# Antibody Fv replacements against a Streptomyces recombinase domain

The target is a resolvase/invertase-type recombinase catalytic domain-containing protein from Streptomyces.

Target sequence, possibly one domain of the protein (residues cited without a prefix): MTTYGYARTDSAQVDDQAATLYAAGCEVVFSDFRISADDPGPGWRELVDAVGPGDTVRVVDWSRLTRSAEAARFIRSSLEDLGAHVEVLE

Starting Fv (heavy chain H: and light chain L:, each numbered sequentially): VH: QVQLVQSGAEVKKPGASVKVSCKASGYNITDHALHWVRQAPGQGLEWMGRIMTQVGFAKYAPRLQDRVTMTRDTSTSTVYMELSSLRSEDTAVYYCARGGDWIKSGLAVWGQGTTVTVSS VL: DVVMTQSPLSLPVTLGQPASISCKSSQSLLGSKGNNLLNWFQQRPGQSPRRLIYKASNRDSGVPDRFSGSGSGTDFTLKISRVEAEDVGVYYCMQAYQAPLTFGQGTRLEIK

In silico complex, binder last:
């Protein structure tokens, strides 16, 4: 059982998501630094590859992760379909 | 054009360690996880673990977790697998393989294999 | 761990005839968006494994169309419509649903 963090940003200025997730107890944080509606990025790809049943995935909040409520729901649903517990720190 | 090239064959005594390298070319190694799979003579395939090369986090098969270590050096595009406290049953061909597409790894690209022989 | 069971373990086939290999998992391999996280590999004598099929039914680039994969959930099949001499080797299924990744025992295909 592993607790992962996932961070995503549109700009190079934000590393505070990863720091917050590590402080909250995530063992490893995957990050994407890319703007693309249809490209999940290497951080997401490694996260999805790593996640399994009983794992936990934490995000700071969904609005930082994506501009789209549909995309946020897709990300959460995809992780939950792999058996992860998805948690928002706020 | 994606290639994984492994280090050469090794002969070791019981109780020693072995470190096998896997050099990637044709892609940025931080874009895909790298897996290690071994095959004892005449036997099937055994997954040993994988390293998430973006951050250097590795997850190991429970059967091997206290003897195996995987690391990467992004500056040389190389991943390493080290197996300690070697036994004769560790005699095998060791393969590295690249993680798959964006939906769970499929081991699409394989190295040529490295034969490790453990004998007294 | 997810247990993968192949049958048969030894498969002698006459050239030009079809071959079929079964793979069963101890739990469903159905992942996100309905994909079955099952792969098939071929290992020719003296070579590294080569992926043939990913996500149960998708052929990799360069794999001849005589190879096809099917199945869902816990039951999967690899078929070769007409076996050729170059198809000699061992075939493995592998689940990619969860760690540890696990392989079937292998099916040795031989020309009789």
């Amino acid at each position: 059982m592993t607790t992962y963090g996932y961070a995503r940003t549109d700009s190079a200025q934000v590393d505070d998501q990863a720091a917050t997730l590590y402080a909250a107890g995530c063992e490893v944080v995957f990050s994407d630094f890319r703007i693309s509606a249809d490209d999940p990025g290497p951080g997401w790809r490694e996260l999805v590859d790593a996640v399994g049943p009983g794992d936990t995935v934490r995000v700071v909040d969904w609005s930082r992760l994506t501009r789209s409520a549909e995309a946020a729901r897709f990300i959460r649903s995809s992780l939950e379909d792999l058996g992860a517990h998805v948690e928002v720190l706020e | 054009q994606v290639q994984l090239v492994q280090s050469g064959a090794e002969v070791k005594k019981p109780g020693a360690s072995v470190k096998v390298s896997c050099k990637a070319s044709g892609y940025n190694i931080t874009d895909h996880a790298l897996h290690w799979v071994r095959q004892a003579p005449g036997q099937g395939l055994e997954w040993m673990g994988r390293i998430m090369t973006q951050v250097g986090f590795a997850k190991y098969a429970p059967r091997l977790q206290d003897r195996v270590t995987m690391t990467r050096d992004t500056s040389t595009s190389t991943v390493y697998m080290e197996l300690s406290s070697l036994r004769s049953e560790d005699t095998a061909v060791y393969y590295c393989a690249r993680g798959g597409d964006w939906i769970k790894s499929g081991l699409a690209v394989w190295g040529q294999g490295t034969t490790v022989t453990v004998s007294s | 761990d997810v247990v993968m069971t192949q049958s048969p373990l030894s498969l002698p086939v006459t050239l030009g005839q079809p071959a079929s290999i079964s793979c069963k998992s101890s739990q469903s391999l159905l992942g996100s968006k309905g994909n079955n996280l099952l792969n098939w590999f071929q290992q020719r004598p003296g070579q590294s494994p080569r992926r043939l099929i990913y996500k149960a039914s998708n052929r990799d680039s360069g794999v001849p169309d005589r190879f096809s994969g099917s199945g869902s959930g816990t039951d999967f099949t690899l078929k070769i419509s007409r076996v050729e001499a170059e198809d000699v080797g061992v075939y493995y299924c592998m689940q990619a649903y969860q760690a540890p990744l696990t392989f079937g025992q292998g099916t040795r295909l031989e020309i009789k």

All structures and binding effects below are computed, and would need experiments to confirm them.

## 1. H:p.Asp101Tyr

Tyrosine replaces H:Asp101, a CDR-H3 residue that only grazes target Arg45. The replacement is predicted to impair binding, so the starting design remains the parent. The variant cannot be placed reliably, but losing a negative charge near Arg45 is a plausible cause.

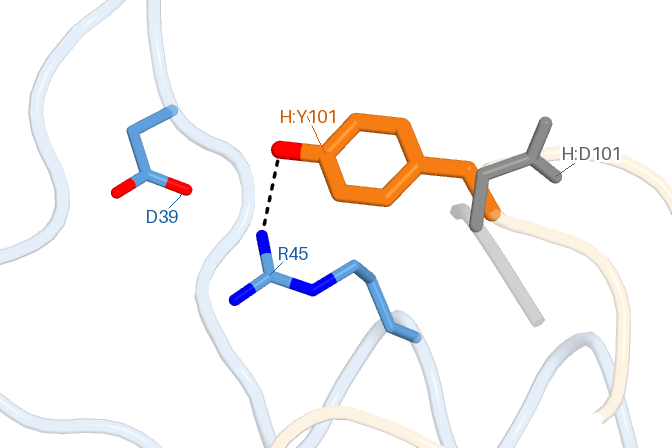
H:p.Asp101Tyr near Asp39 and Arg45, with the old side chain gray, the new one orange and target residues blue. In every panel, a dashed line is a polar contact in that particular model; the discussion ignores those that don't recur across predictions.

## 2. H:p.Ala33Ser + L:p.Gly31Leu

H:Ala33 in CDR-H1 brushes Glu46 and Asp49, while L:Gly31 in CDR-L1 has no lasting contact. The pair is computed to be favorable and becomes the parent.

H:Ser33 hydrogen-bonds to Asp49 and, through its backbone, to Glu46. L:Leu31 rests against Asp81 on another helix, where L:Ser32 and L:Lys33 gain hydrogen bonds to Asp81 and Ser77, respectively. A small hydroxyl probably suits the acidic patch, and leucine may help seat CDR-L1, but their contributions cannot be separated.

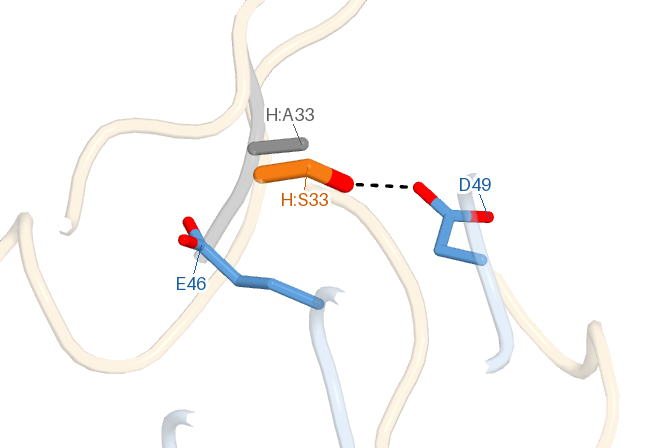
H:p.Ala33Ser beside target Glu46 and Asp49.

## 3. H:p.Lys104Ala

H:Lys104 in CDR-H3 hydrogen-bonds to the backbone of Val48, Asp49 and Val51 and lies against Leu82. Shortening it to alanine is expected to hurt greatly, and lysine stays. No dependable complex emerges. The lysine's amine probably caps exposed carbonyls at the end of the target helix, which a methyl group cannot do.

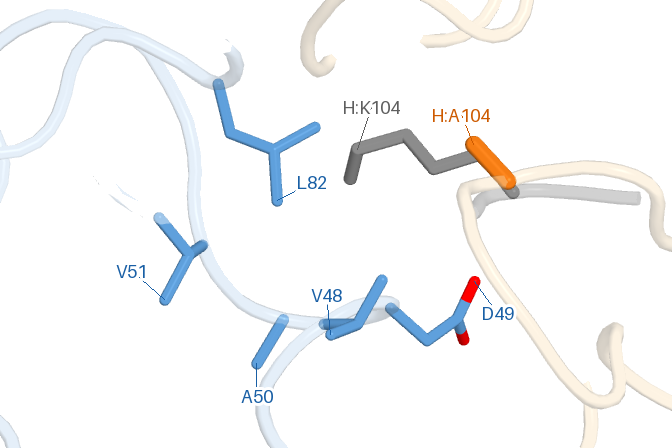
H:p.Lys104Ala with target Val48, Asp49, Val51 and Leu82.

## 4. H:p.Gly99Arg

Arginine takes the place of H:Gly99, a CDR-H3 residue in faint contact with Asp49. Predicted binding is essentially unchanged, and the parent is kept. H:Arg99 forms a salt bridge with Asp49 but approaches the positive Arg45, while H:Asp31 loses its backbone hydrogen bond to Arg45 and H:Arg50 its packing against Asp49. Gains and costs appear to cancel.

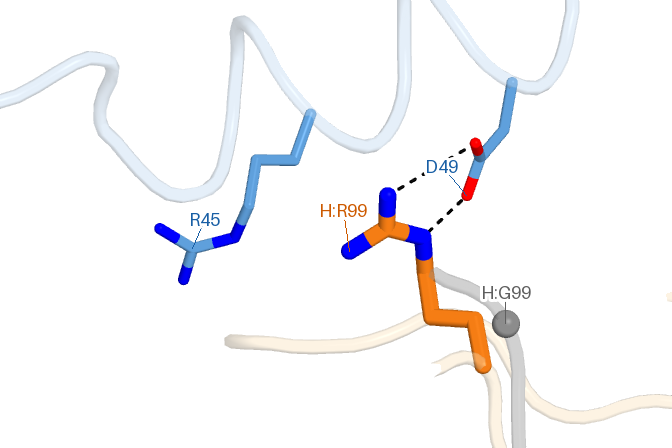
H:p.Gly99Arg near target Arg45 and Asp49.

## 5. H:p.His32Tyr

In CDR-H1, H:His32 lies against Arg45. With tyrosine here, the design is more likely to bind, by the model, and is carried forward. H:Tyr32 keeps the same partner. Elsewhere, H:Phe57 trades Tyr4 for Glu27, and H:Lys104 gains packing against Asp49. The larger ring may support the arginine better, although the contacts offer no clear explanation.

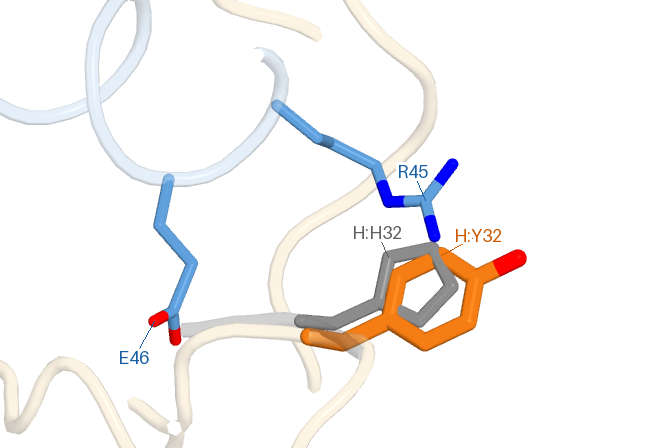
H:p.His32Tyr beside target Arg45 and Glu46.

## 6. H:p.Met52Val + L:p.Leu31Asp

H:Met52 in CDR-H2 nestles among Phe30, Glu46 and Ala50, and L:Leu31 touches Asp81 and Leu82. The combined replacements are computed to be strongly unfavorable and are dropped. The binding geometry becomes uncertain. Valine may be too short to reach Phe30, and aspartate may repel Asp81; either could account for the loss.

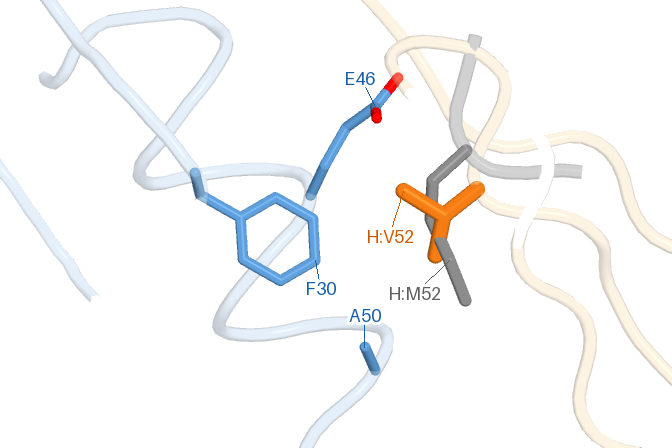
H:p.Met52Val with target Phe30, Glu46 and Ala50.

## 7. H:p.Phe57Asp + L:p.Ser32Asn

H:Phe57 in CDR-H2 covers Glu27 and Val28, while L:Ser32 in CDR-L1 hydrogen-bonds to Asp81. Changing both is predicted to impair binding severely, so the parent stands. The model finds no convincing arrangement. Aspartate plausibly removes nonpolar cover from Val28 and repels Glu27, though asparagine could also disturb the bonding to Asp81.

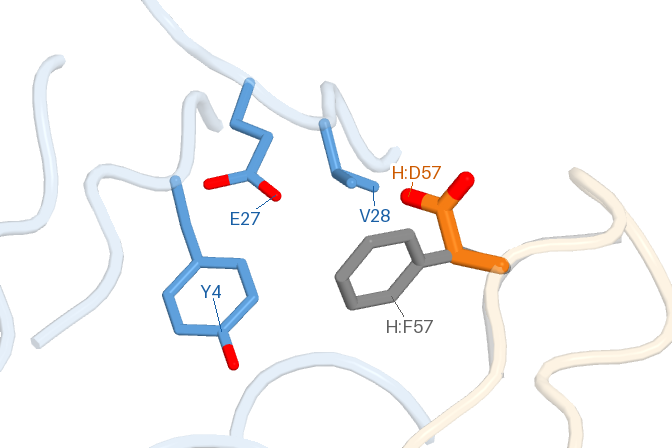
H:p.Phe57Asp, overlaid on the parent's pose, near target Tyr4, Glu27 and Val28.

## 8. H:p.Ile103Pro

Proline replaces H:Ile103 of CDR-H3, which scarcely reaches Val48. This is expected to help, and the variant becomes the parent. H:Pro103 sits against Val48, and neighboring H:Lys104 gains a backbone hydrogen bond to Asp49, although H:Arg50 loses its salt bridge there. The ring may restrain the loop in a shape that fits the helix.

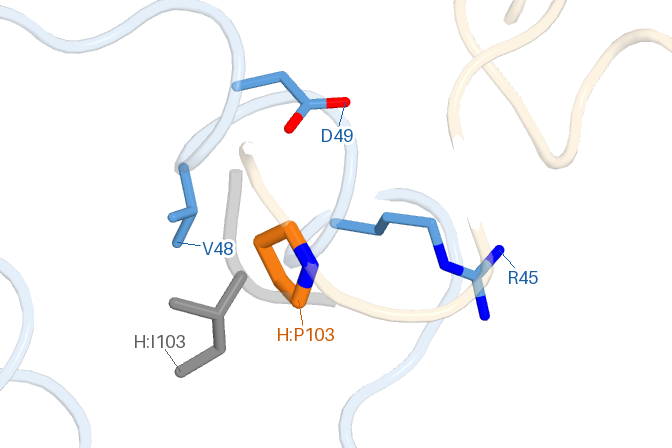
H:p.Ile103Pro with target Arg45, Val48 and Asp49.

## 9. H:p.Met52Phe + H:p.Phe57Ile

Both replacements fall in CDR-H2, where H:Met52 contacts Phe30, Glu46, Asp49 and Ala50, and H:Phe57 contacts Tyr4, Glu27 and Val28. Together they are predicted to improve binding greatly, and both are adopted.

H:Phe52 presses against Phe30 and Ala50, and H:Ile57 against Val28. H:Arg50 recovers its salt bridge with Asp49, H:Lys59 exchanges a hydrogen bond to Thr2 for a salt bridge with Glu27, and H:Ser33 gains a hydrogen bond to Glu46 as H:Thr53 loses one. H:Val55 leaves Val28. Redistributing nonpolar bulk may seat the loop better and align the charged pairs, but neither replacement can be credited alone.

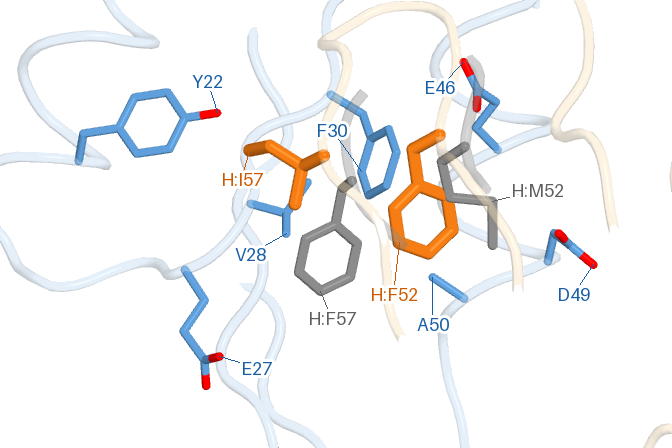
H:p.Met52Phe + H:p.Phe57Ile with target Glu27, Val28, Phe30, Glu46, Asp49 and Ala50.

## 10. H:p.Tyr32Lys + H:p.Arg50Asn

H:Tyr32 rests on Arg45, while H:Arg50 in CDR-H2 holds Asp49 through packing, a salt bridge and a hydrogen bond to its backbone. By the model, the double variant is far less likely to bind, and it is set aside. Neither new residue keeps a steady contact, and the Fv sits differently. Asparagine cannot supply the charge pair, and lysine may be repelled by Arg45.

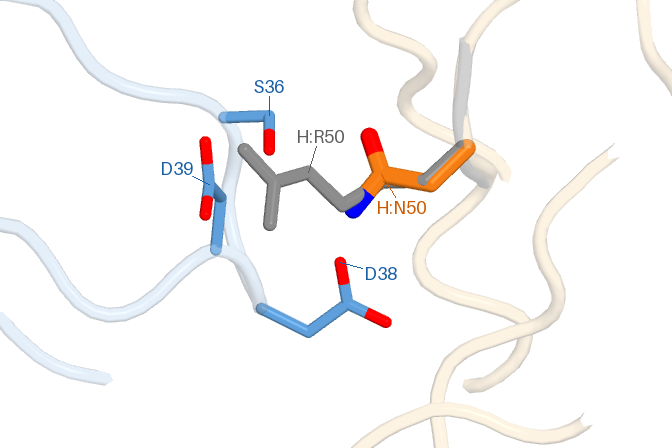
H:p.Arg50Asn, with the parent overlaid on the new pose, near target Ser36, Asp38 and Asp39.

## 11. H:p.Gln54Arg

H:Gln54 in CDR-H2 hydrogen-bonds to the backbone of target Ser31 and, through its own backbone, to Glu46. Arginine here is computed to be highly unfavorable, so glutamine remains. H:Arg54 makes neither bond and leans on Pro42 instead. Packing also lapses between H:Trp102 and Val48 and between L:Lys33 and Ser77, despite gains at H:Pro103 and H:Lys104. Glutamine's amide probably has the reach and geometry to pair with the target strand.

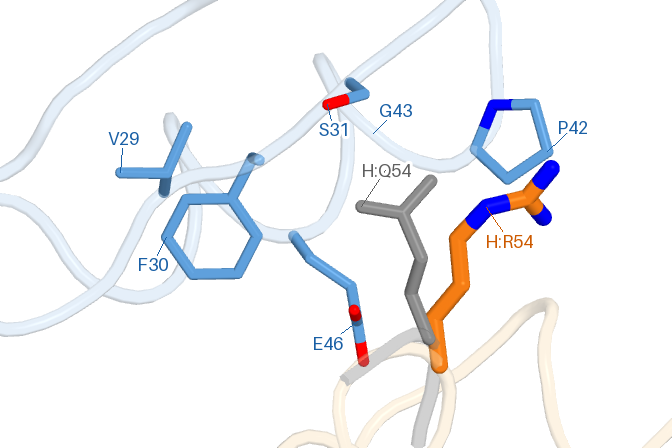
H:p.Gln54Arg near target Ser31, Pro42 and Glu46.

## 12. H:p.Lys59Trp

This trial puts tryptophan in place of H:Lys59, the CDR-H2 residue salt-bridged to Glu27. A large loss of binding is predicted, and the parent is retained. H:Trp59 finds no stable partner, and a hydrogen bond to Glu46 passes from H:Ser33 back to H:Thr53. Aromatic bulk apparently cannot substitute for charge pairing with this target loop.

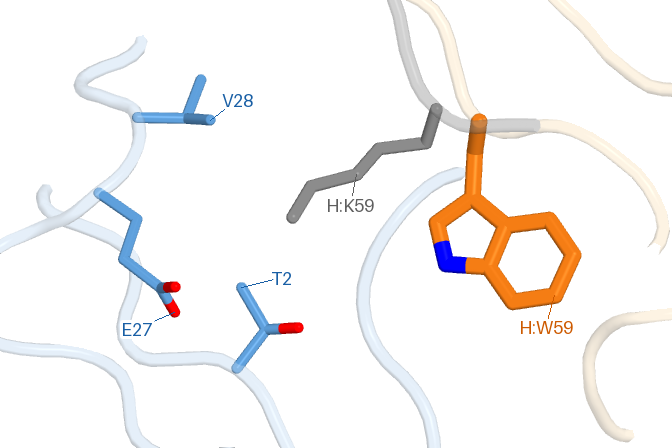
H:p.Lys59Trp with target Thr2, Glu27 and Val28.

## 13. H:p.Arg50Phe

H:Arg50, which engages both the side chain and backbone of Asp49, is now replaced alone. Phenylalanine is expected to hurt badly and is not kept. The Fv adopts another pose, with H:Phe50 against Asp81 and Leu82. This suggests that arginine helps align the antibody on Asp49, a role that new packing does not replace.

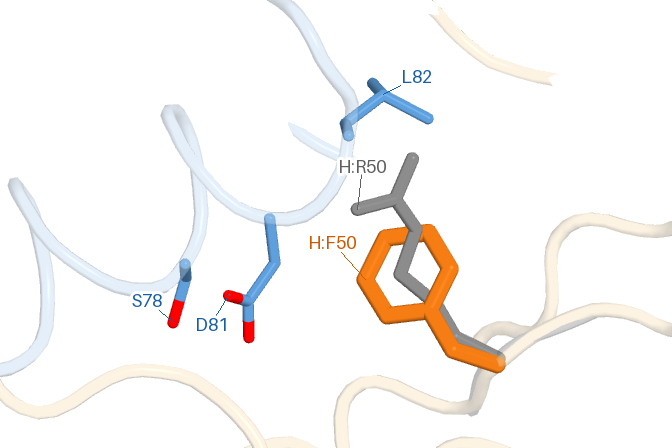
H:p.Arg50Phe, with the parent overlaid on the new pose, near target Ser78, Asp81 and Leu82.

## 14. H:p.Tyr32Met + H:p.Ser33Gly

Adjacent CDR-H1 residues change: H:Tyr32, which lies on Arg45, and H:Ser33, which hydrogen-bonds to Glu46. The model makes this variant less likely to bind, leaving the parent in place.

H:Met32 touches Arg45 and Asp49, and H:Gly33 bonds to Glu46 through its backbone. H:Arg50 and H:Phe52 gain packing, whereas H:Trp102 loses it at Val48 and L:Lys33 at Ser77. Losing the ring, the hydroxyl or both may outweigh the added contacts.

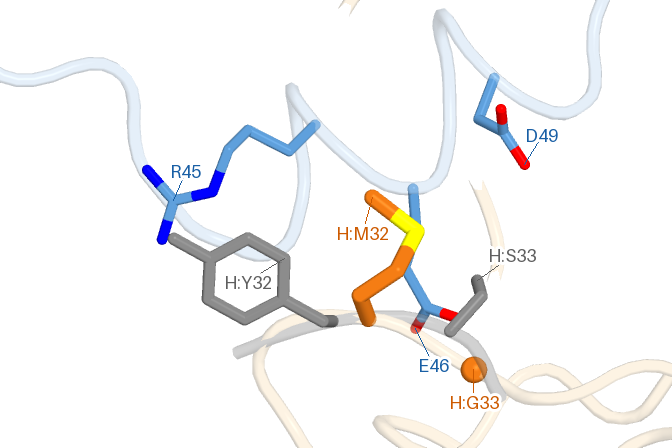
H:p.Tyr32Met + H:p.Ser33Gly beside target Arg45, Glu46 and Asp49.

## 15. H:p.Arg50Gly + H:p.Gly100Leu

Glycine replaces H:Arg50, the partner of Asp49, and leucine replaces H:Gly100, which skims Arg45 from CDR-H3. The pair is predicted to impair binding sharply and is discarded. Neither new residue engages the target consistently, and although some neighbors gain contacts, the salt bridge from H:Lys59 to Glu27 disappears. Given trial 13, losing arginine could suffice; the effect of leucine is unresolved.

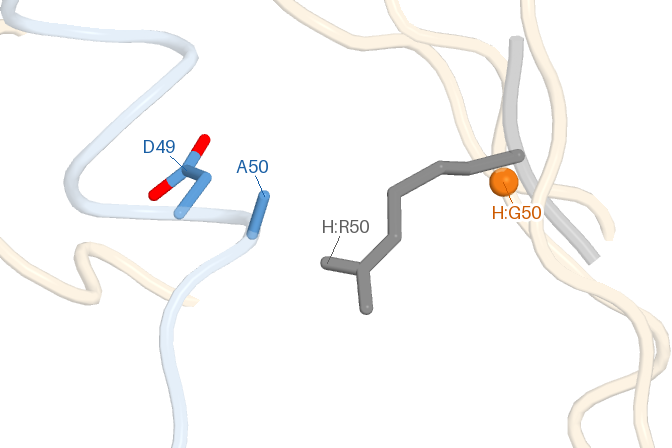
H:p.Arg50Gly near target Asp49 and Ala50.

## 16. H:p.Ser33His + H:p.Trp102Phe

H:Ser33 hydrogen-bonds to Glu46, and H:Trp102 in CDR-H3 spans Val48 and Leu82. Replacing both is computed to be very unfavorable, and the parent is unchanged. The modelled complex is too uncertain to interpret. Histidine may crowd a small site, or phenylalanine may fall short of bridging the two helices.

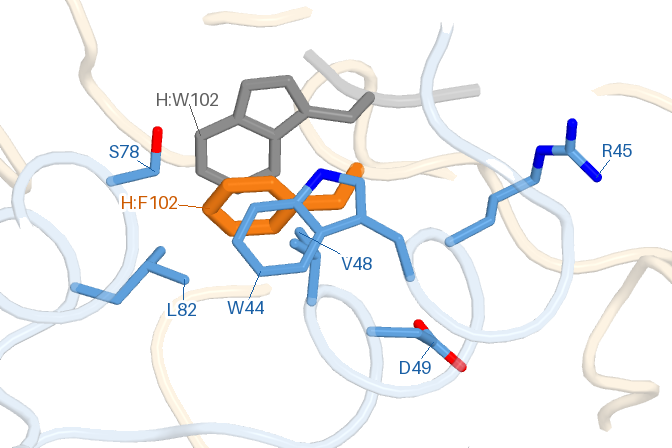
H:p.Trp102Phe, overlaid on the parent's pose, with target Trp44, Val48, Ser78 and Leu82.

## The resulting design and what the predictions favor

The best design comes from trial 9 and is, by the model, far more likely to bind than the starting Fv. It carries H:p.His32Tyr + H:p.Ala33Ser + H:p.Met52Phe + H:p.Phe57Ile + H:p.Ile103Pro + L:p.Gly31Leu, and its interface is predicted with confidence.

Final sequence: VH: QVQLVQSGAEVKKPGASVKVSCKASGYNITDYSLHWVRQAPGQGLEWMGRIFTQVGIAKYAPRLQDRVTMTRDTSTSTVYMELSSLRSEDTAVYYCARGGDWPKSGLAVWGQGTTVTVSS VL: DVVMTQSPLSLPVTLGQPASISCKSSQSLLLSKGNNLLNWFQQRPGQSPRRLIYKASNRDSGVPDRFSGSGSGTDFTLKISRVEAEDVGVYYCMQAYQAPLTFGQGTRLEIK

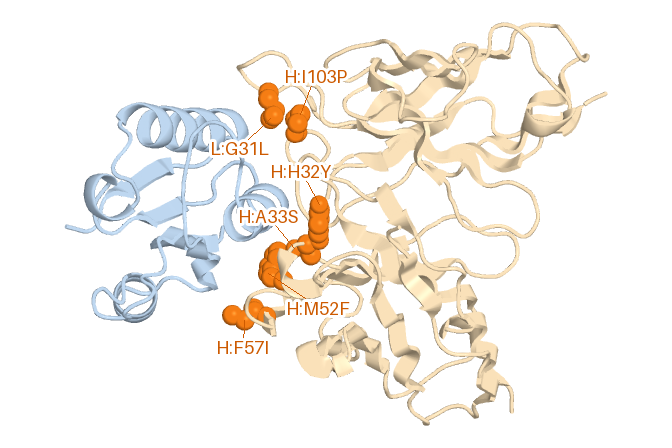
The final complex, with the target pale blue, the binder pale orange and side chains that differ from the start as orange spheres.

The predictions favor a polar network on the target helix bearing Arg45, Glu46 and Asp49. H:Arg50 pairs with Asp49 and H:Asp101 with Arg45, while the small H:Ser33 bonds to Glu46 and the aromatic H:Tyr32 supports Arg45. Beside this helix, they favor an amide at H:Gln54 for the Ser31 backbone and a positive charge at H:Lys59 for Glu27.

Nonpolar side chains complete the modelled fit: H:Phe52 on Phe30 and Ala50 together with H:Ile57 on Val28, H:Trp102 across Val48 and Leu82, and L:Leu31 on Asp81 and Leu82. H:Pro103 and H:Lys104 are also favored by single replacements, although neither appears among the final model's main contacts.

The predictions argue against removing the charged anchors, exchanging H:Gln54 for a longer cation or truncating H:Lys104. Paired trials suggest, less firmly, avoiding acidic residues facing Glu27 or Asp81, and smaller side chains in place of H:Phe52 or H:Trp102. An extra salt bridge offers no expected gain when it also brings a positive charge close to Arg45.